The target is a helix-turn-helix DNA binding domain protein: MGNMQEERERVGATLRTIRELRGYKPDEFASTIGISRPYLANIEAGRKPLTDVLLARAAKALEVAQIAIRRPVEIDEVAS

The starting design is an antibody Fv: VH: QVQLQESGPGLVKPSETLSLTCTVSGFSVSYYVLHWVRQAPGKGLEWLGVITPIGLASYNTPFTSRLTISVDTSKNQFSLKLSSVTAADTAVYYCARGLGGALGHWGQGTLVTVSS VL: EIVLTQSPDFQSVTPKEKVTITCRASQSVDDDLHWYQQKPDQSPKLLIKHASTLISGIPSRFSGSGSGTDFTLTINSLEAEDAATYYCQQSESLPWTFGQGTKLEIK

This is the structural model for those sequences.
Amino acid sequence: MGNMQEERERVGATLRTIRELRGYKPDEFASTIGISRPYLANIEAGRKPLTDVLLARAAKALEVAQIAIRRPVEIDEVAS
Amino acid sequence: QVQLQESGPGLVKPSETLSLTCTVSGFSVSYYVLHWVRQAPGKGLEWLGVITPIGLASYNTPFTSRLTISVDTSKNQFSLKLSSVTAADTAVYYCARGLGGALGHWGQGTLVTVSS
Amino acid sequence: EIVLTQSPDFQSVTPKEKVTITCRASQSVDDDLHWYQQKPDQSPKLLIKHASTLISGIPSRFSGSGSGTDFTLTINSLEAEDAATYYCQQSESLPWTFGQGTKLEIK
Repeated sequence: MGNMQEERERVGATLRTIRELRGYKPDEFASTIGISRPYLANIEAGRKPLTDVLLARAAKALEVAQIAIRRPVEIDEVAS
Repeated sequence: QVQLQESGPGLVKPSETLSLTCTVSGFSVSYYVLHWVRQAPGKGLEWLGVITPIGLASYNTPFTSRLTISVDTSKNQFSLKLSSVTAADTAVYYCARGLGGALGHWGQGTLVTVSS
Repeated sequence: EIVLTQSPDFQSVTPKEKVTITCRASQSVDDDLHWYQQKPDQSPKLLIKHASTLISGIPSRFSGSGSGTDFTLTINSLEAEDAATYYCQQSESLPWTFGQGTKLEIK
């Protein structure tokens, strides 16, 4: 329902803003993380999720921690 | 209950620095892209700039030499400093939270008057 | 920089009538165009994001359409409370820009 879409939109907007501030054009960045430009556009708009694999690639390319783009998953914290 | 609230002096002298703080609640500044927007009396909205949680910022072209936006994650705040102000900088200043390119949550706004 | 030009600047309208406000971009903004309502002495309120997505809690009489360079905000049966100034805003490229505003008044 609404919360998962809102989180996708937050992640997408954060990714896009950091990408722009690091000087990446969309086609350059899509190529760098191994996806098409239309797929990147969908991720940045929150229409598609930023997967764990793509988060790792994006964070590496942008030289930021993954938490700067997406919150930690809080599903199971028992494995301390 | 997402809330943003601007605070700072309502009167600033010409040539001095305008300094505002946005205190937020209901979310962490660590996870959102945050914006400043202003509106001169009787005029339209003017986007000033954006900051990411990691401190990277971008400013509207006329302000690149005078504007600094910063974030303080420990206080859950972000701030605006605009140097060398003139009467043209008199405006209501808004902080806002971005979501998907839109500004979904706004502070109440604070009027800053630049006058001798 | 992308310039957004709204039309009209001002319109006096009769309650229950249909109102149309346009926003034209100087270059394509795809669907990265958003609409705000601002009443006197209040903060702007987001009505529609991404050209046509109505924000939760906004009355269904508001709708948006368009893509590329030409966008429309429609109020299908104007209510007295809709007297306000309306702004479009693009997020396709930095710096973000707003249209100059359209003021609606009730006859």

Antibody residues carry H: (heavy) or L: (light) and are numbered sequentially along each chain; unprefixed residues are the target's. The site centres on a helical stretch from Glu6 to Arg22, where charged side chains surround Thr14, Thr17, Ile18 and Leu21. All structures and effects on binding come from computer predictions, not measurements. Each variant modifies the parent sequence, the best design so far.

What follows from swapping H:threonine 52 to lysine, H:glycine 100 to histidine and L:glutamate 92 to tyrosine? H:Thr52 rests on Thr17 and Ile18, H:Gly100 grazes Glu9 and Ala13, and L:Glu92 holds Arg16 by a salt bridge and backbone hydrogen bond. Predicted affinity decreases sharply. No reliable pose emerges, and no single swap can be blamed.

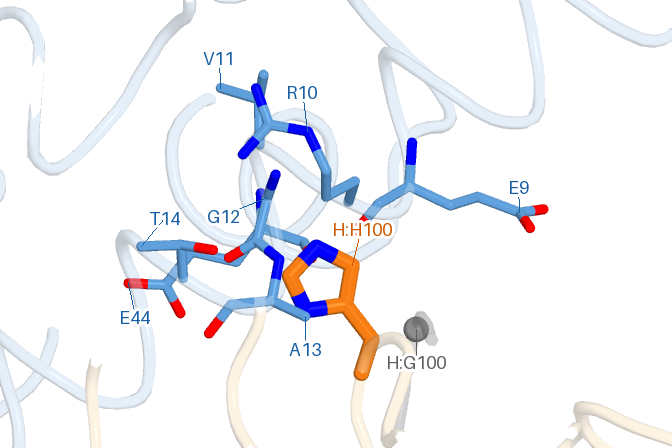
H:glycine 100 to histidine, overlaid on the parent pose near Glu9 and Ala13 (old side chain gray, new orange, target blue). In every panel, a dashed line is a polar contact in that particular model; the text goes by what most predictions agree on, which may be fewer bonds.

What about H:serine 58 to glycine, H:leucine 99 to lysine and L:aspartate 32 to lysine? H:Ser58 meets Leu21, H:Leu99 lies against Glu9 and Arg10, and L:Asp32 salt-bridges Arg16. This variant comes out ahead in the prediction and becomes the parent sequence. H:Gly58 only brushes Leu21, H:Lys99 contacts Glu9, and L:Leu94 gains Leu21 packing and a backbone hydrogen bond to Glu20. Those gains may outweigh placing positive L:Lys32 beside Arg16.

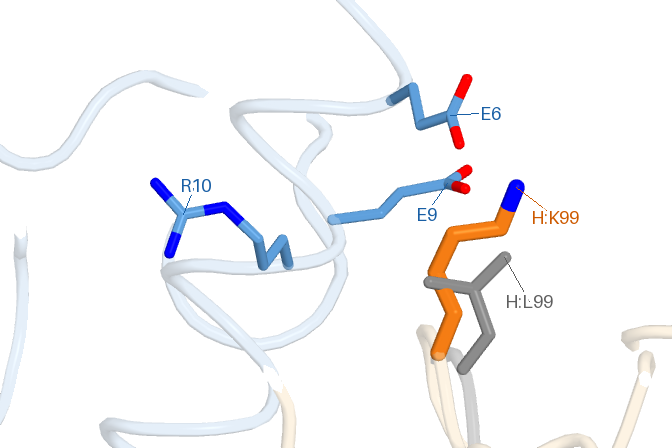
H:leucine 99 to lysine, with Glu6, Glu9 and Arg10.

How does L:leucine 94 to arginine fare, replacing a side chain lying against Glu20 and Leu21? Predicted affinity holds level, so the parent stays. The pose shifts and L:Arg94 salt-bridges Glu20, perhaps just offsetting the lost packing and backbone bond.

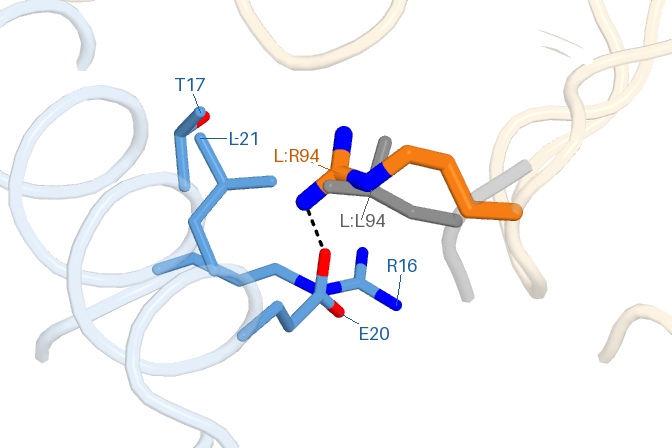
L:leucine 94 to arginine, with Glu20 and Leu21.

What comes of H:tyrosine 31 to leucine, H:valine 33 to histidine and L:serine 93 to tyrosine? H:Tyr31 contacts Arg10, Arg71 and Val73, H:Val33 sits on Thr14 and Thr17, and L:Ser93 skims Arg16 and Glu20. The modelled interaction gets much weaker. The antibody cannot be placed reliably; lost aromatic packing or crowding by histidine could be responsible.

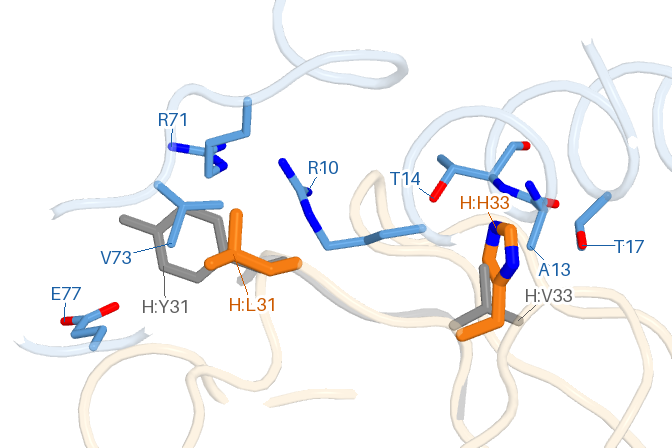
H:tyrosine 31 to leucine and H:valine 33 to histidine, overlaid on the parent pose near Arg10 and Thr14.

And H:glycine 26 to tyrosine, H:tyrosine 32 to arginine and H:alanine 57 to methionine? H:Gly26 has no lasting contact, H:Tyr32 leans on Arg10, and H:Ala57 grazes Leu21. This variant is expected to be a weaker binder. H:Arg32 still meets Arg10, suggesting charge repulsion, though the swap is not isolated.

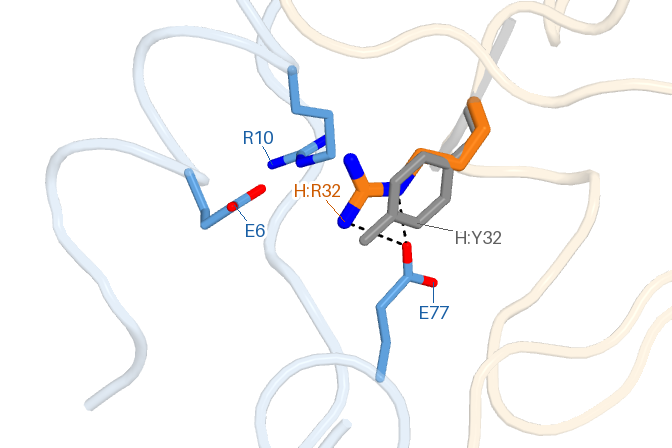
H:tyrosine 32 to arginine, with Glu6 and Arg10.

What does H:tyrosine 32 to lysine do alone, at that same Arg10 contact? It comes out far behind in the prediction. Lysine also lies against Arg10, supporting the inference that positive charge is unwelcome here.

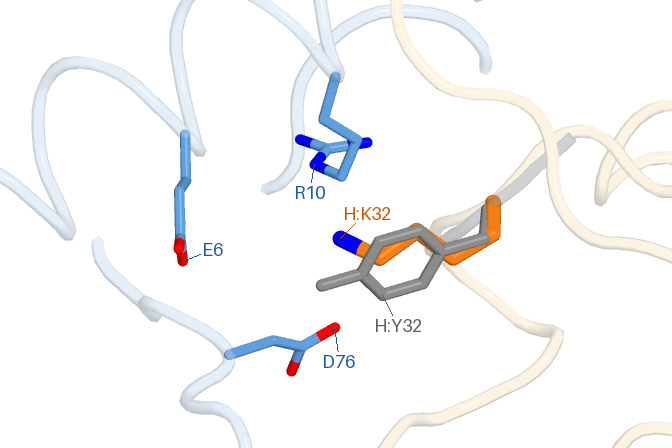
H:tyrosine 32 to lysine, with Glu6 and Arg10.

What happens on changing H:valine 33 to serine, where valine meets Thr14 and Thr17? Predicted affinity decreases greatly. There is no dependable pose, but small, polar serine probably cannot replace valine's nonpolar packing.

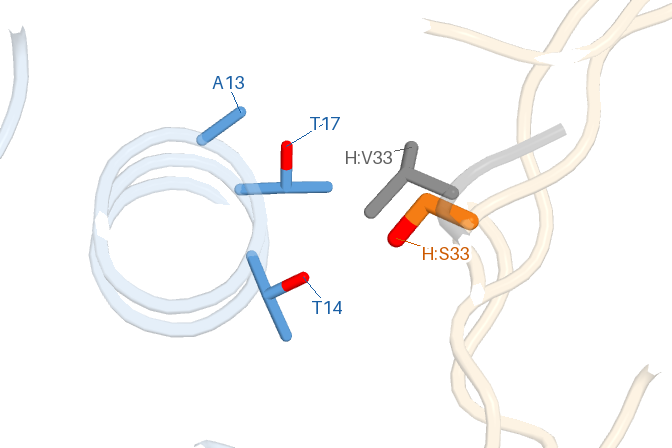
H:valine 33 to serine, with Thr14 and Thr17.

How about H:valine 50 to alanine, at another contact with Thr17? A much weaker binder is expected. Alanine no longer reaches the target consistently and may leave a gap.

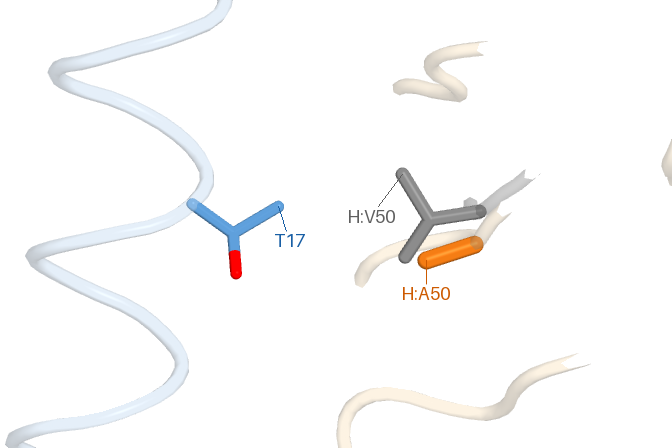
H:valine 50 to alanine, with Thr17.

What results from L:serine 91 to glycine, L:glutamate 92 to leucine and L:leucine 94 to tryptophan? L:Ser91 brushes Arg16, L:Glu92 bonds to it, and L:Leu94 contacts Glu20 and Leu21. The modelled interaction gets weaker. L:Gly91 gains a backbone hydrogen bond to Arg16, and L:Trp94 meets Thr17 and hydrogen-bonds Glu20. Losing the Leu21 contact and L:Glu92's bonds may cost more.

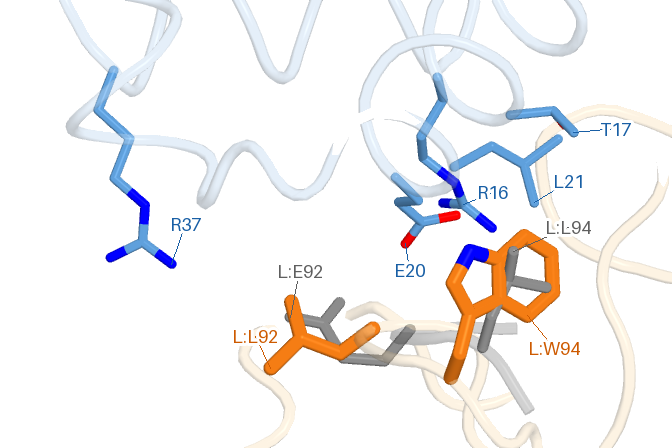
L:leucine 94 to tryptophan and L:glutamate 92 to leucine, with Arg16 and Glu20.

What about H:tyrosine 31 to aspartate, replacing the ring that lies against Arg10, Arg71 and Val73? Predicted affinity decreases. Aspartate keeps the backbone hydrogen bond to Arg10 and salt-bridges Arg71, but the ring's broad packing appears to be worth more.

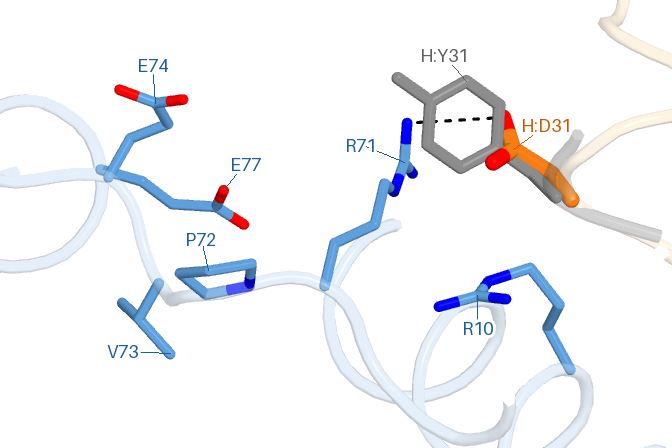
H:tyrosine 31 to aspartate, with Arg10, Arg71 and Val73.

How does L:lysine 32 to aspartate fare, restoring the starting residue beside Arg16? The modelled interaction gets stronger, and the swap is carried forward. The salt bridge returns, and relief from like-charge repulsion probably contributes.

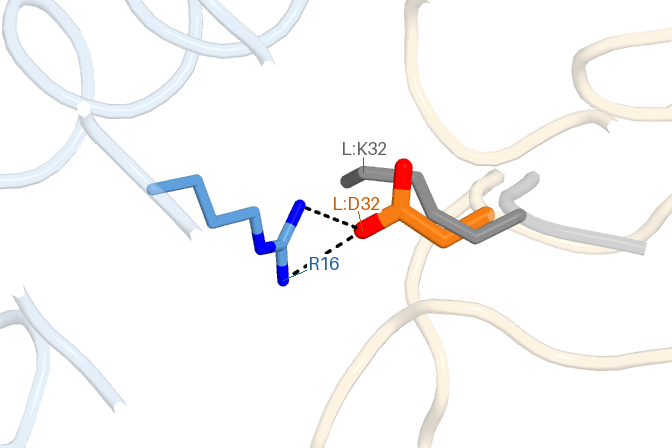
L:lysine 32 to aspartate, with Arg16.

What does H:lysine 99 to histidine do, where lysine now only skims Glu6 and Glu9? Predicted affinity is essentially unchanged, and lysine stays. Histidine settles against Glu9, a contact that seems to add little.

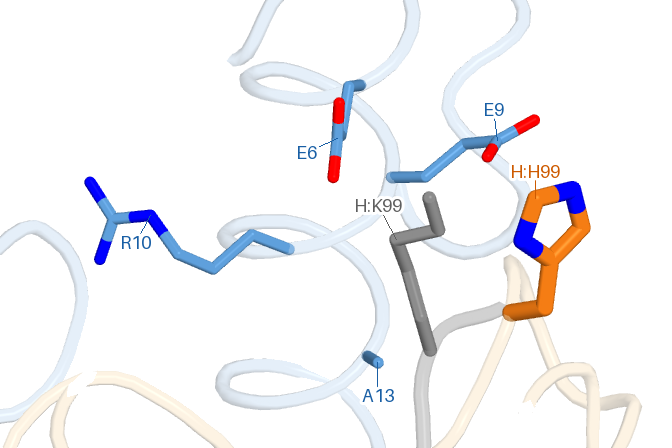
H:lysine 99 to histidine, with Glu6 and Glu9.

And H:glycine 101 to leucine, at a CDR-H3 position without lasting target contact? Predicted affinity increases greatly, making this the parent sequence. Leucine nestles against Ala13, Arg16, Glu44 and Ala45. Burying the alanines and the carbon stems of the charged residues likely outweighs L:Glu92 losing its bonds to Arg16.

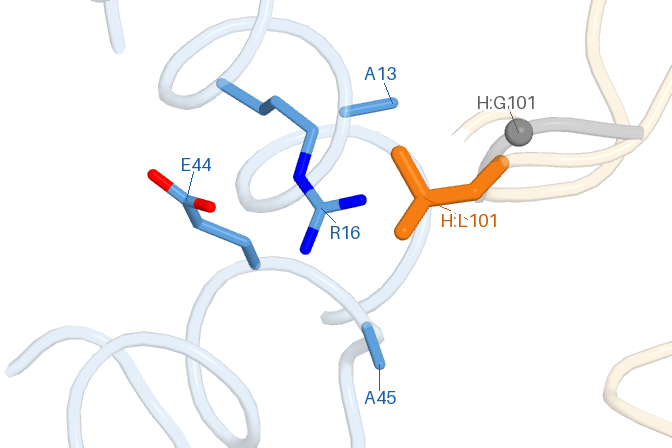
H:glycine 101 to leucine, with Ala13, Arg16, Glu44 and Ala45.

What follows from H:valine 33 to proline, H:lysine 99 to glutamate and L:leucine 94 to methionine? H:Val33 meets Thr14 and Thr17, H:Lys99 grazes Glu6 and Glu9, and L:Leu94 contacts Glu20 and Leu21. The prediction is about even, so none is kept. Proline preserves the threonine contacts, glutamate hardly meets Glu9, and methionine adds Thr17. Conserved nonpolar packing may explain the tie.

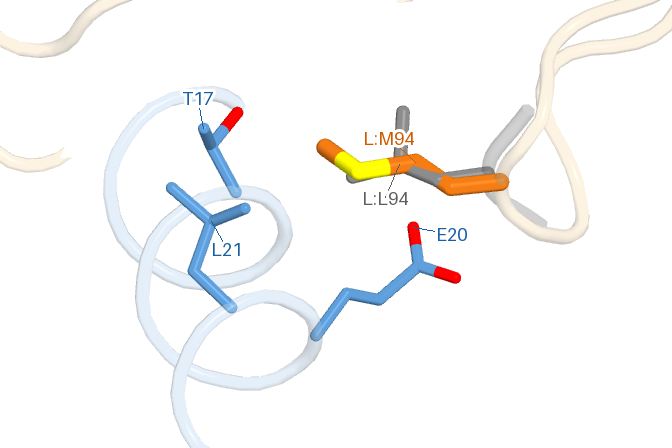
L:leucine 94 to methionine, with Thr17, Glu20 and Leu21.

What happens with H:threonine 52 to tyrosine, over Thr17 and Ile18? The modelled interaction is about as strong, and threonine stays. Tyrosine contacts Thr14 and Ile18 and hydrogen-bonds the Ala68 backbone. H:Leu56 gains Ile18 while H:Val50 loses Thr17, so the changes may cancel.

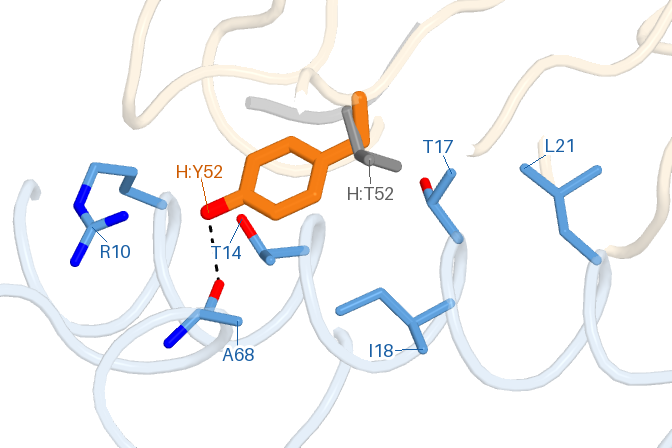
H:threonine 52 to tyrosine, with Thr14, Ile18 and Ala68.

How about H:lysine 99 to leucine, L:aspartate 32 to asparagine and L:serine 52 to threonine? H:Lys99 skims Glu6 and Glu9, L:Asp32 salt-bridges Arg16, and L:Ser52 has no regular partner. Predicted affinity scarcely moves, and the parent stands. Leucine brushes Glu9, threonine stays clear, and asparagine only grazes Arg16. L:Glu92 regains its backbone bond to Arg16, possibly compensating.

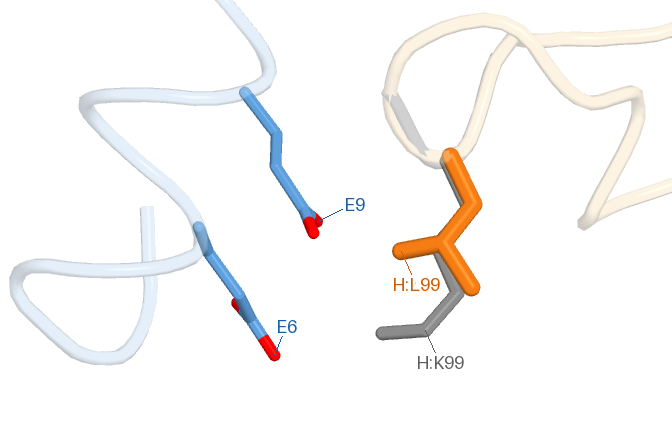
H:lysine 99 to leucine, with Glu6 and Glu9.

What does L:leucine 94 to methionine do alone, against Glu20 and Leu21? Similar binding is expected, so leucine remains. Methionine keeps those contacts and adds Thr17, with no evident benefit.

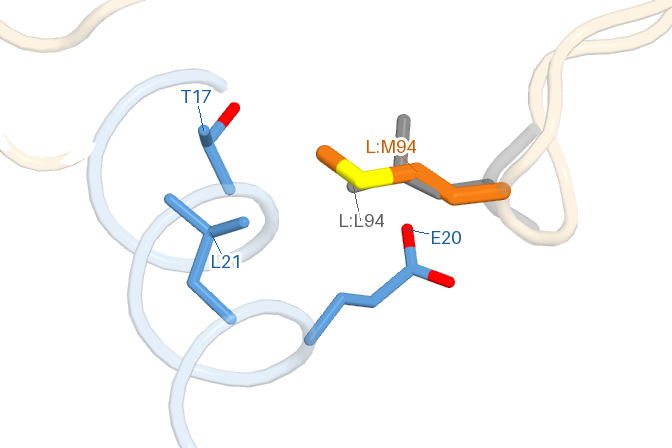
L:leucine 94 to methionine, with Thr17, Glu20 and Leu21.

The best design carries H:serine 58 to glycine, H:leucine 99 to lysine and H:glycine 101 to leucine, and is expected to be a much stronger binder than the start: VH: QVQLQESGPGLVKPSETLSLTCTVSGFSVSYYVLHWVRQAPGKGLEWLGVITPIGLAGYNTPFTSRLTISVDTSKNQFSLKLSSVTAADTAVYYCARGKGLALGHWGQGTLVTVSS VL: EIVLTQSPDFQSVTPKEKVTITCRASQSVDDDLHWYQQKPDQSPKLLIKHASTLISGIPSRFSGSGSGTDFTLTINSLEAEDAATYYCQQSESLPWTFGQGTKLEIK

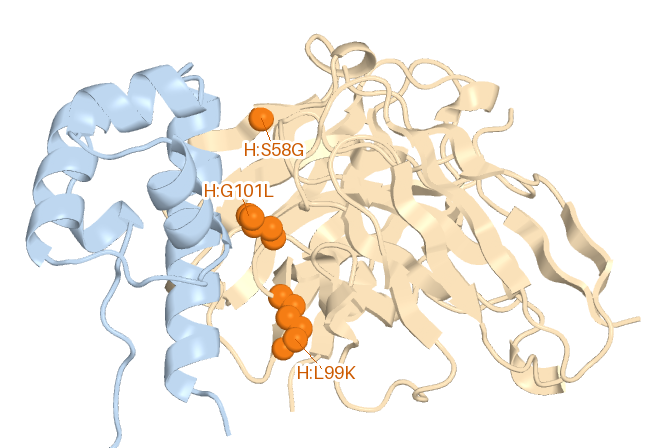
The final complex, target pale blue and binder pale orange, with side chains that differ from the start as orange spheres.

The predictions favor nonpolar packing along the target's helix: H:Leu101 against Ala13, Arg16, Glu44 and Ala45, H:Val50 on Thr17, and a compact nonpolar residue such as H:Val33 over Thr14 and Thr17. They also favor the aromatic H:Tyr31 and H:Tyr32 around Arg10. Light-chain charges complement the target in the final model, where L:Asp32 pairs with Arg16, L:Asp30 and L:Glu92 with Arg37, L:Asp31 with Arg47, and L:Lys49 with Glu9, though only L:Asp32 is tested alone. H:Thr52, H:Lys99 and L:Leu94 accept some alternatives without predicted gain. The predictions argue against positive charge beside Arg10 or Arg16, shrinking either valine, and trading H:Tyr31's ring for a salt bridge.